# Nanobody mutations against an RNA-binding protein

The target is an RNA-binding protein from Candidatus Woesebacteria, or possibly one domain of it.

Target sequence: MKELLEYIIAGILGKKDFKVSQEVEGNFIRLLLKVPPEDMGLVIGKGGTTIKAIRNLIRVRATLEKRGASVILQTD

Starting nanobody (VHH), numbered sequentially along the chain: QLQLVESGGGLVQAGGSMRLSCAASRNVPIASWGWHRQAPGKQRELVAKISSRGIYYADSVKGRFTISRDNTKNTVYLQMNSLKVEDTAVYYCAAITSLYNIEWWGQGTQVTVSS

Co-folded model of the target and the binder:
Amino acid sequence: MKELLEYIIAGILGKKDFKVSQEVEGNFIRLLLKVPPEDMGLVIGKGGTTIKAIRNLIRVRATLEKRGASVILQTD
Amino acid sequence: QLQLVESGGGLVQAGGSMRLSCAASRNVPIASWGWHRQAPGKQRELVAKISSRGIYYADSVKGRFTISRDNTKNTVYLQMNSLKVEDTAVYYCAAITSLYNIEWWGQGTQVTVSS
């Protein structure tokens, strides 16, 4: 799941200037995404449409791995 | 944007108690709250977290610390009992807002436990 999120974000931003960390809580994974402040709007998209699409793809992958997952946007 | 303001820190003797509070500057839905701490020369660690999935405590504080929330005030609390010198740290609150799951941090409050 972490690798998939990294792939998607790199594709969206056209660069690798970001970090993805994960926190495992039993069967649940929290993916912590930190992007430069200037890129946050691109990741969220108008009305949150982009981040919702990203989360939908991550949820599909999580279901295939029989896990729960969330994507958390870090502000710094 | 959202500001988190911690209060309640200070100096306390070992064995004593202290209650930390953290309030959000705007009335927005909060999915989860967390308390973290950073002792001098150490990495920041998660101390307690409260969300719809339940409550988490670090092993080092179980039975001594209690996290609670008041949704009507957009406030989280950390009740710290039986304090030890090793609890000395800067304590940070964190919140994840429900819209877009964005994580916000407070500036921290110093807690000093003297022997």

Every structure and every verdict on binding here comes from prediction, and none has been measured.

## Step 1: Y100S

Problem: What happens when the tyrosine at position 100, in the binder's CDR3 loop, shrinks to serine?

Solution: Y100S is predicted to be harmful. In the starting design, Y100 rests against I44 in a target helix and G47 and G48 in a target loop. It also hydrogen-bonds to the backbone of G48, while its own backbone bonds to target R55. With serine, the nanobody has no reliable placement on the target. Glycines leave backbone exposed for a flat ring to cover, and serine is probably too small to do that. The starting design remains the template, the best design so far on which each mutation is made.

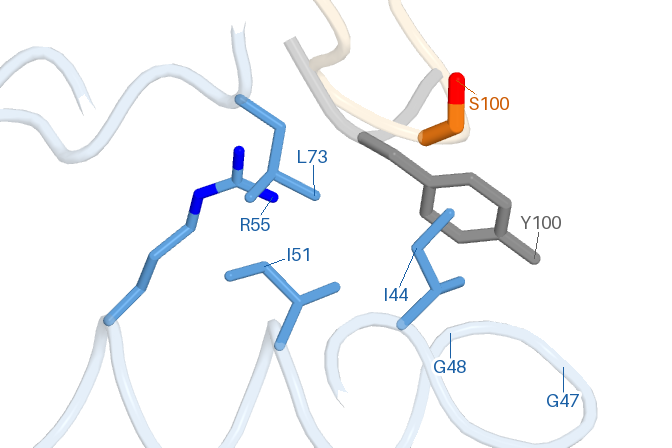
Y100S beside target I44, G47, G48 and R55, with the old side chain in gray, the new one in orange and target residues in blue. Only one of the repeated predictions is pictured each time, with dashes for its possible hydrogen bonds; only those that persist from model to model count as bonds in the text.

## Step 2: Y100T

Problem: How does threonine, with a hydroxyl and a methyl group, fare at binder position 100?

Solution: Y100T comes out behind in the prediction, and the template keeps tyrosine. No dependable complex emerges. A hydroxyl so close to the main chain probably cannot reach where tyrosine's does, and a methyl offers target I44 and the glycines little surface.

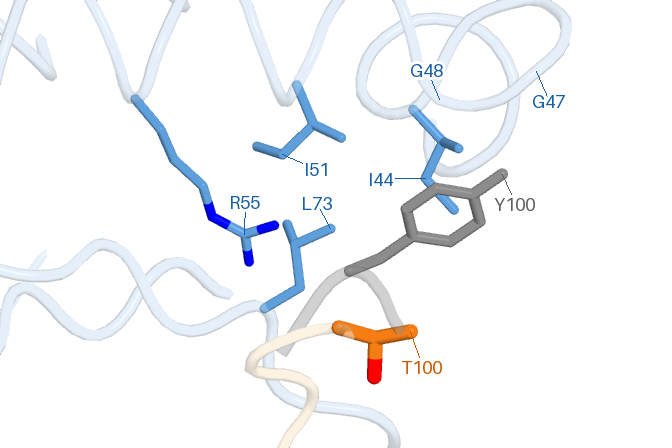
Y100T with target I44, G47, G48 and R55.

## Step 3: N101D

Problem: What follows when the binder's next CDR3 residue changes from asparagine to the similarly shaped but negative aspartate?

Solution: N101D is predicted to be harmless, with no gain, so the template is unchanged. Both residues make a backbone-to-backbone hydrogen bond with L73, on a target strand. Aspartate gives up asparagine's packing against target R55 and forms no salt bridge in return. Elsewhere, binder K49 loses its salt bridge to target E25, and binder R53 comes away from target F28, which suggests these contacts count for little.

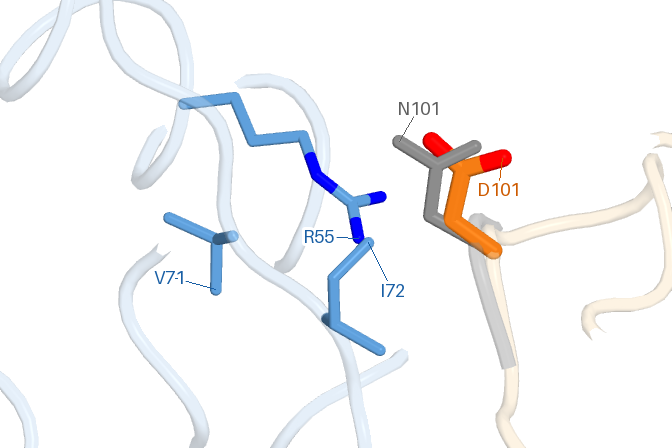
N101D near target R55, V71 and I72.

## Step 4: I102A

Problem: What is the effect of trimming the binder's CDR3 isoleucine 102 to alanine?

Solution: I102A is a predicted loss and is set aside. Isoleucine makes a hydrophobic contact with target L73, whereas the alanine variant finds no clear position on the target. A lone methyl probably leaves too much of that leucine uncovered.

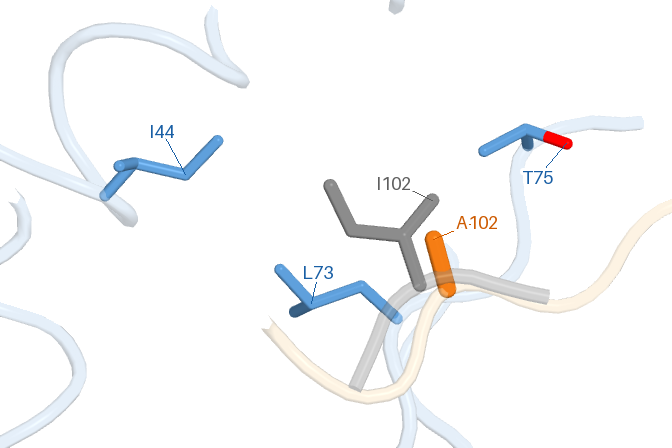
I102A alongside target I44, L73 and T75.

## Step 5: Y100V

Problem: What does a compact hydrophobic residue, valine, do in place of binder Y100?

Solution: Y100V falls behind the template in the prediction and is dropped. The modelled complex is too uncertain to assign valine any contacts. Hydrophobic character alone seems insufficient, perhaps because a short, branched side chain cannot span target I44, G47 and G48 as the ring does.

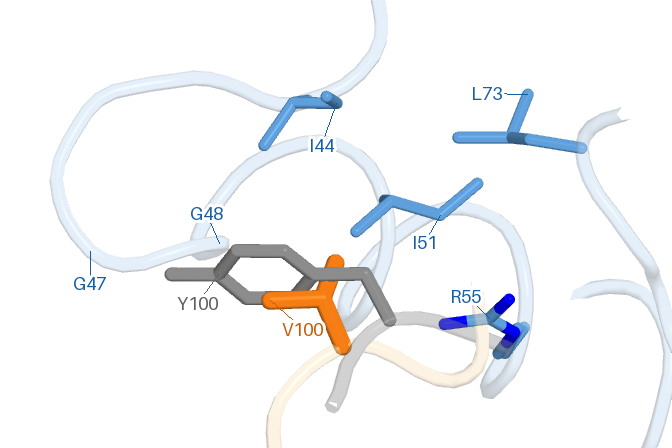
Y100V shown with target I44, G47, G48 and R55.

## Step 6: I102V

Problem: Valine is isoleucine less one carbon, so how do the two compare at binder position 102?

Solution: I102V is predicted to be harmful, and isoleucine stays. The template's contact with target L73 gives way to an unresolved binding arrangement. Since valine is still branched and nonpolar, its shorter reach is the likely cause.

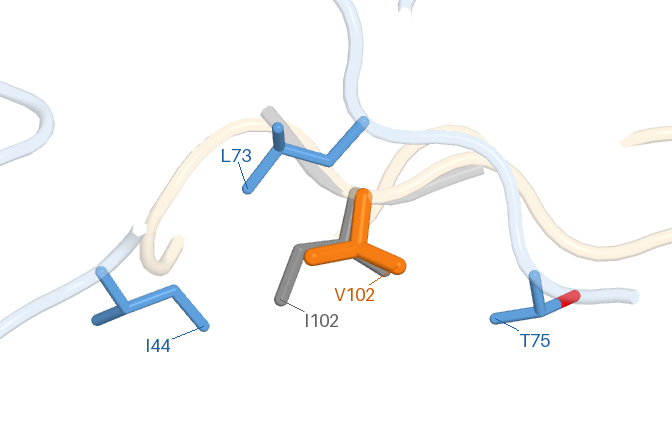
I102V with target I44, L73 and T75.

## Step 7: Y100D

Problem: How does the design respond to aspartate at binder position 100?

Solution: The prediction counts Y100D as a loss, so it is not kept. The ring that covered target I44 and the glycines is gone, and no trustworthy placement remains. A short carboxylate is costly to pull out of water and plausibly a poor match for that uncharged patch.

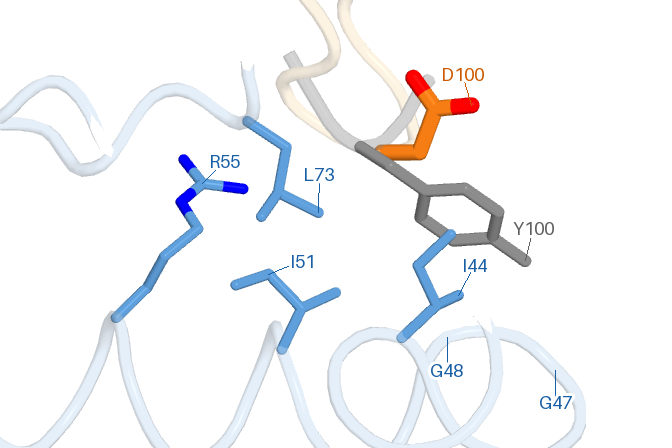
Y100D among target I44, G47, G48 and R55.

## Step 8: I102N

Problem: What if binder position 102 keeps much of its size but turns polar, as asparagine?

Solution: I102N comes out behind in the prediction, leaving the template as it is. The nanobody no longer settles into a definite position. An amide needs hydrogen-bond partners, and the side chain of target L73, which isoleucine leans on, offers none. That mismatch may explain the result.

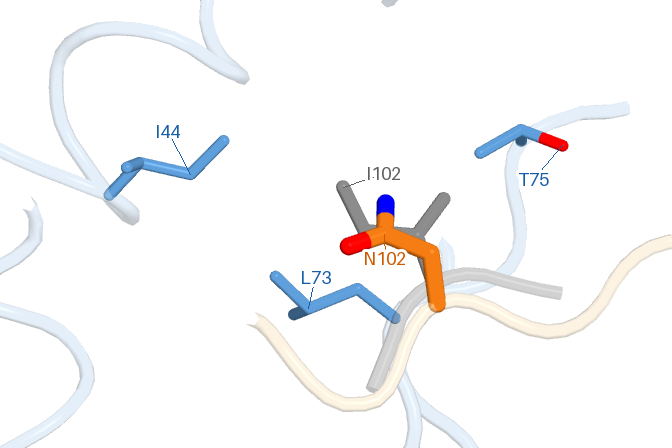
I102N next to target I44, L73 and T75.

## Step 9: I102M

Problem: How does the longer, unbranched methionine perform at binder position 102?

Solution: I102M is predicted to be neutral, and the template retains isoleucine. Methionine lies against target L73 just as isoleucine does. The position appears to need enough nonpolar bulk and reach, with some freedom in shape.

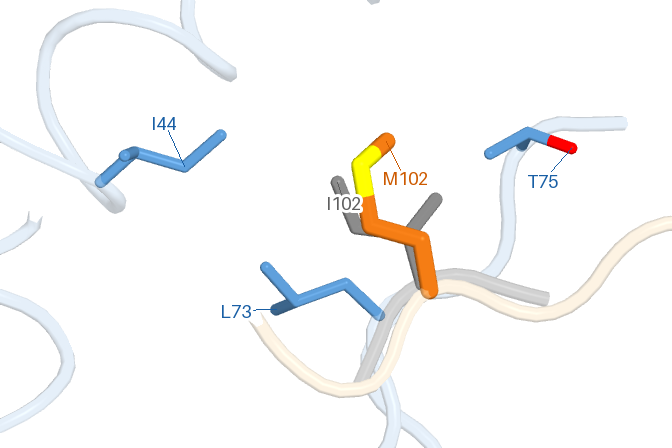
I102M in the company of target I44, L73 and T75.

## Step 10: Y100L

Problem: What comes of replacing binder Y100 with leucine, a sizeable aliphatic residue?

Solution: Y100L is a predicted loss and is not carried forward. Leucine yields no well-defined complex. It has neither the flat face that tyrosine presents to the target's glycine loop nor a hydroxyl for the G48 backbone, and this mutation cannot tell us which matters more.

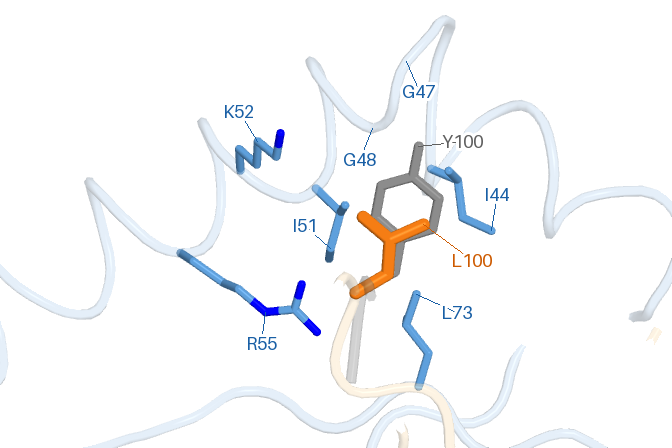
Y100L with target I44, G47, G48, K52 and R55.

## Step 11: N101L

Problem: What happens when the binder's polar N101 becomes leucine?

Solution: N101L is predicted to be helpful, and this variant becomes the template. Leucine preserves the backbone hydrogen bond with target L73 and the packing against R55, and it adds contact with target I72. The gain probably comes from burying nonpolar surface between I72 on the strand and the aliphatic stem of R55 on the helix, a bridge that neither asparagine nor aspartate makes.

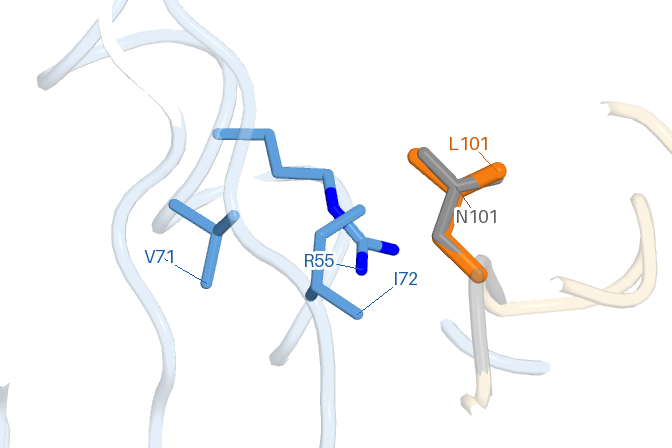
N101L beside target R55, V71 and I72.

## Step 12: K49E

Problem: What does reversing the charge at position 49, in the binder's CDR2, do?

Solution: K49E comes out level in the prediction, so lysine remains. K49 forms a salt bridge with target E25 but sits near the like charge of target R30. Glutamate pairs with R30 instead, while binder R53 now lies close to that same positive residue. Each version has an attraction and a repulsion, which may be why they balance.

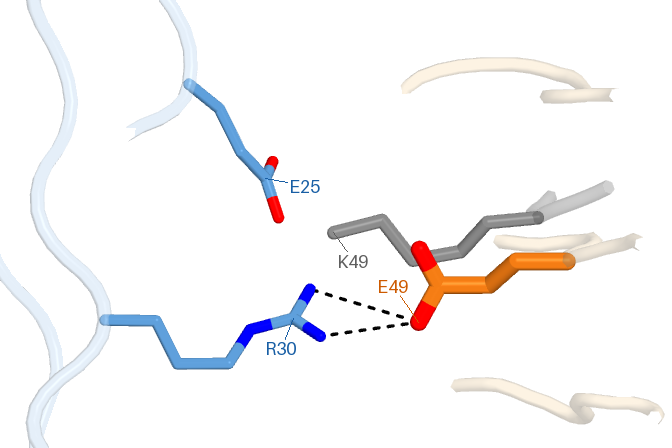
K49E with target E25 and R30.

## Step 13: S32E

Problem: How does glutamate compare with serine at position 32, in the binder's CDR1?

Solution: S32E brings a predicted gain and joins N101L in the template. Serine has no lasting contact with the target, but the longer glutamate forms a salt bridge with R30 on a target strand. Unlike K49E, this supplies a partner for R30 without removing the lysine that pairs with target E25, a likely reason for the benefit.

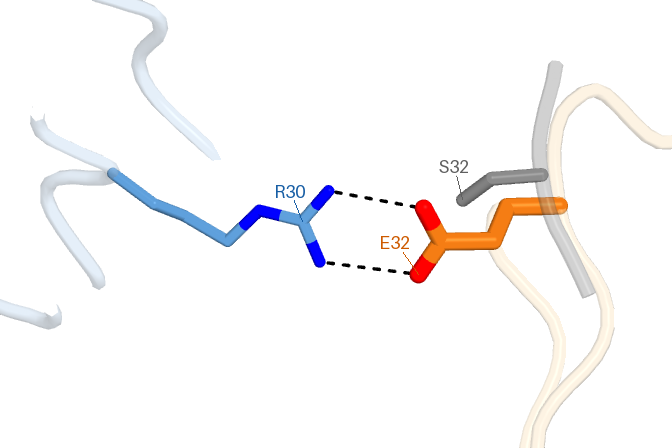
S32E and target R30.

## Step 14: Y100E

Problem: On the S32E/N101L template, what does glutamate do at binder position 100?

Solution: Y100E is a large predicted loss, and tyrosine is retained. The backbone hydrogen bond to target R55 survives, but the packing against I44, G47 and G48 and the bond to the G48 backbone vanish. New contacts appear elsewhere: a salt bridge from binder R44 to target D76, and backbone hydrogen bonds from binder L101 to target R55 and from binder E103 to target T75. They apparently fall far short of replacing the ring.

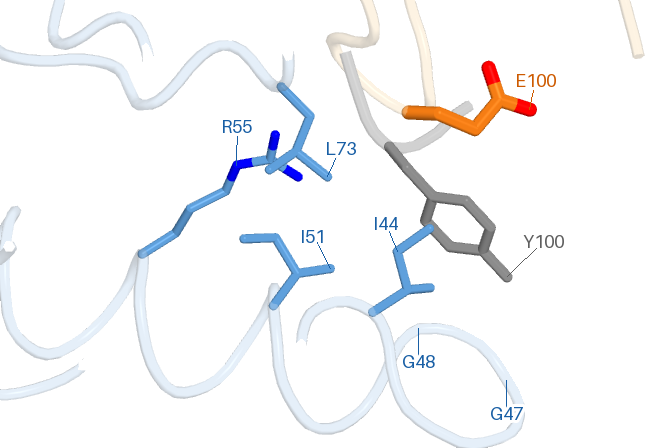
Y100E near target I44, G47, G48 and R55.

## Step 15: E103A

Problem: What results from cutting the binder's CDR3 glutamate 103 back to alanine?

Solution: E103A comes out ahead in the prediction, making S32E/N101L/E103A the template. Alanine keeps the backbone pairing with target L73 but loses hydrogen bonds to target Q74 and T75, and binder W104 stops touching T75. The contacts alone do not explain the gain. One possibility is that E103, which paired with target R30 in the starting design but no longer does by this step, has become a charge with too little to offset its partial burial.

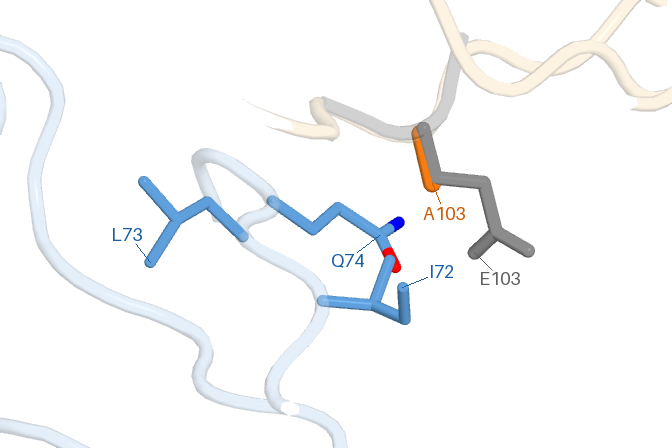
E103A alongside target I72, L73 and Q74.

## Step 16: I102T

Problem: How does threonine, branched like isoleucine but bearing a hydroxyl, fare at binder position 102?

Solution: I102T is predicted to be harmful and is left out. Threonine still touches target L73, so the contact partner does not account for the difference. A smaller, more polar side chain presumably makes that contact less well, in keeping with the alanine, valine and asparagine results.

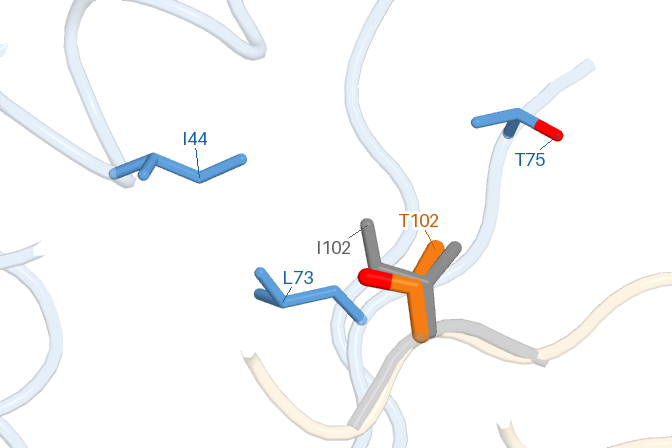
I102T shown with target I44, L73 and T75.

## Step 17: A103Q

Problem: What happens when binder A103 grows into glutamine, the neutral counterpart of glutamate?

Solution: A103Q comes out behind in the prediction, so alanine stays. Glutamine maintains the backbone bond with target L73 and adds hydrogen bonds to Q74 and, through its backbone, to T75. Binder W104 also returns to T75. These added contacts do not explain a loss. Because glutamine and glutamate both trail alanine, charge is unlikely to be the whole story, and a long polar side chain may cost more to immobilize and strip of water than its bonds repay.

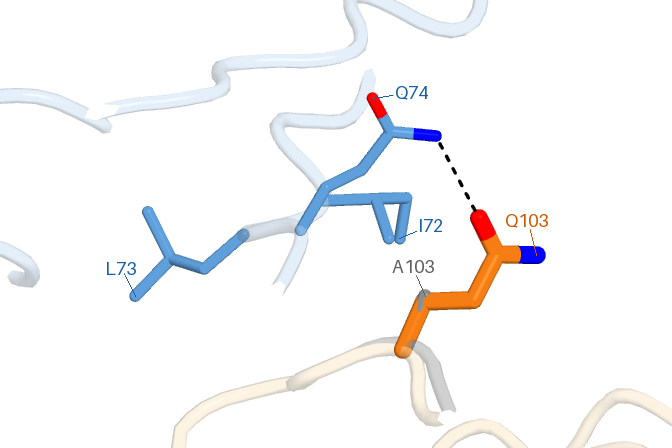
A103Q with target I72, L73 and Q74.

## Step 18: E32S

Problem: With alanine now at 103, what is the effect of returning binder position 32 to serine?

Solution: E32S is a predicted loss, and the template keeps glutamate. The salt bridge to target R30 disappears, and serine makes no persistent contact in its place. This supports the inference that the charge pair is useful in both backgrounds.

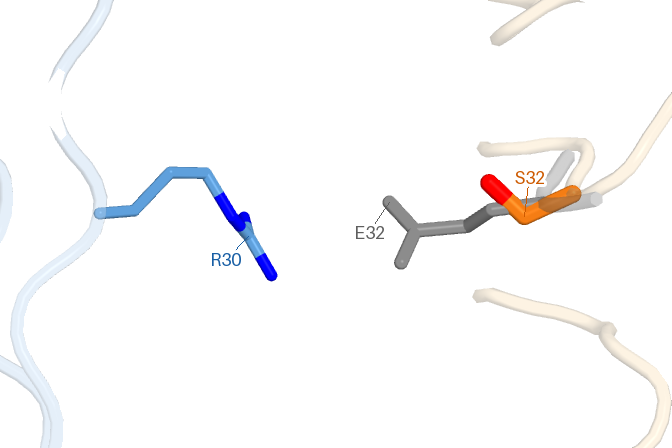
E32S beside target R30.

## Step 19: R53Y

Problem: What does exchanging arginine for tyrosine do at position 53, in the binder's CDR2?

Solution: R53Y makes no real difference in the prediction, and the template stands. R53 only grazes target F28 in this template, and tyrosine finds no regular partner. The position seems too peripheral for either side chain to matter much.

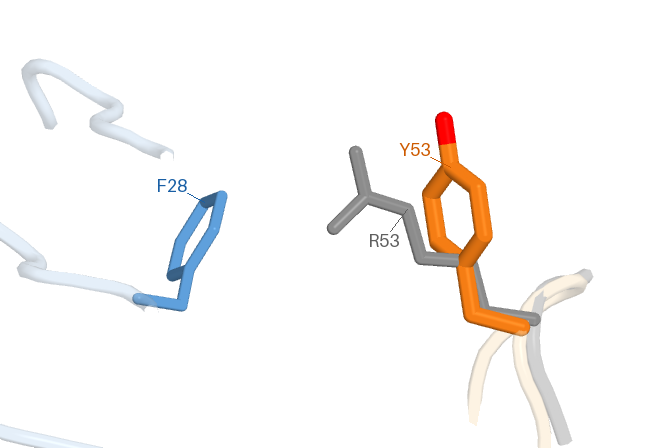
R53Y near target F28.

## The final design and what the target favors

The best design of the series is S32E/N101L/E103A. It comes out far ahead of the starting design in the prediction, with a well-defined modelled interface.

Final sequence: QLQLVESGGGLVQAGGSMRLSCAASRNVPIAEWGWHRQAPGKQRELVAKISSRGIYYADSVKGRFTISRDNTKNTVYLQMNSLKVEDTAVYYCAAITSLYLIAWWGQGTQVTVSS

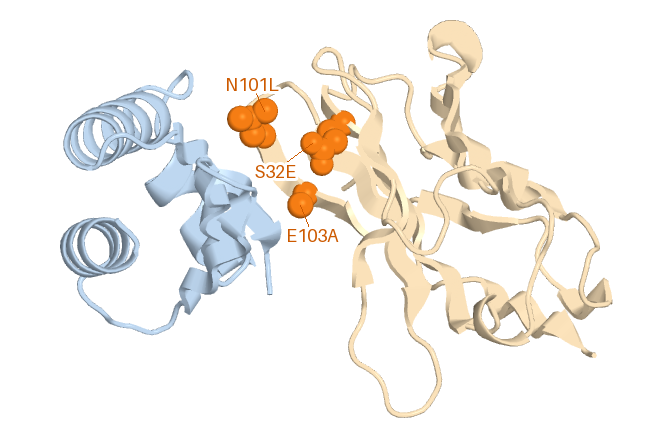
The whole final complex, with the target in pale blue, the binder in pale orange and the side chains of S32E/N101L/E103A as orange spheres.

The predictions favor an interface carried by CDR3, with the backbone of binder residues 101 and 103 hydrogen-bonded to the target strand at L73. They call for tyrosine at 100, covering target I44, G47 and G48. Leucine is favored at 101, where it reaches both R55 and I72 of the target, and binder I96 also rests on I72. Position 102 needs a sizeable nonpolar residue, isoleucine or methionine, against target L73, while 103 does better with alanine than with glutamate or glutamine.

Outside CDR3, the predictions favor glutamate at binder position 32 to pair with target R30, and they are indifferent to the substitutions tried at 49 and 53. They argue against small, aliphatic or acidic replacements for Y100, short or polar residues at 102, and long polar side chains at 103, even when those bring extra hydrogen bonds.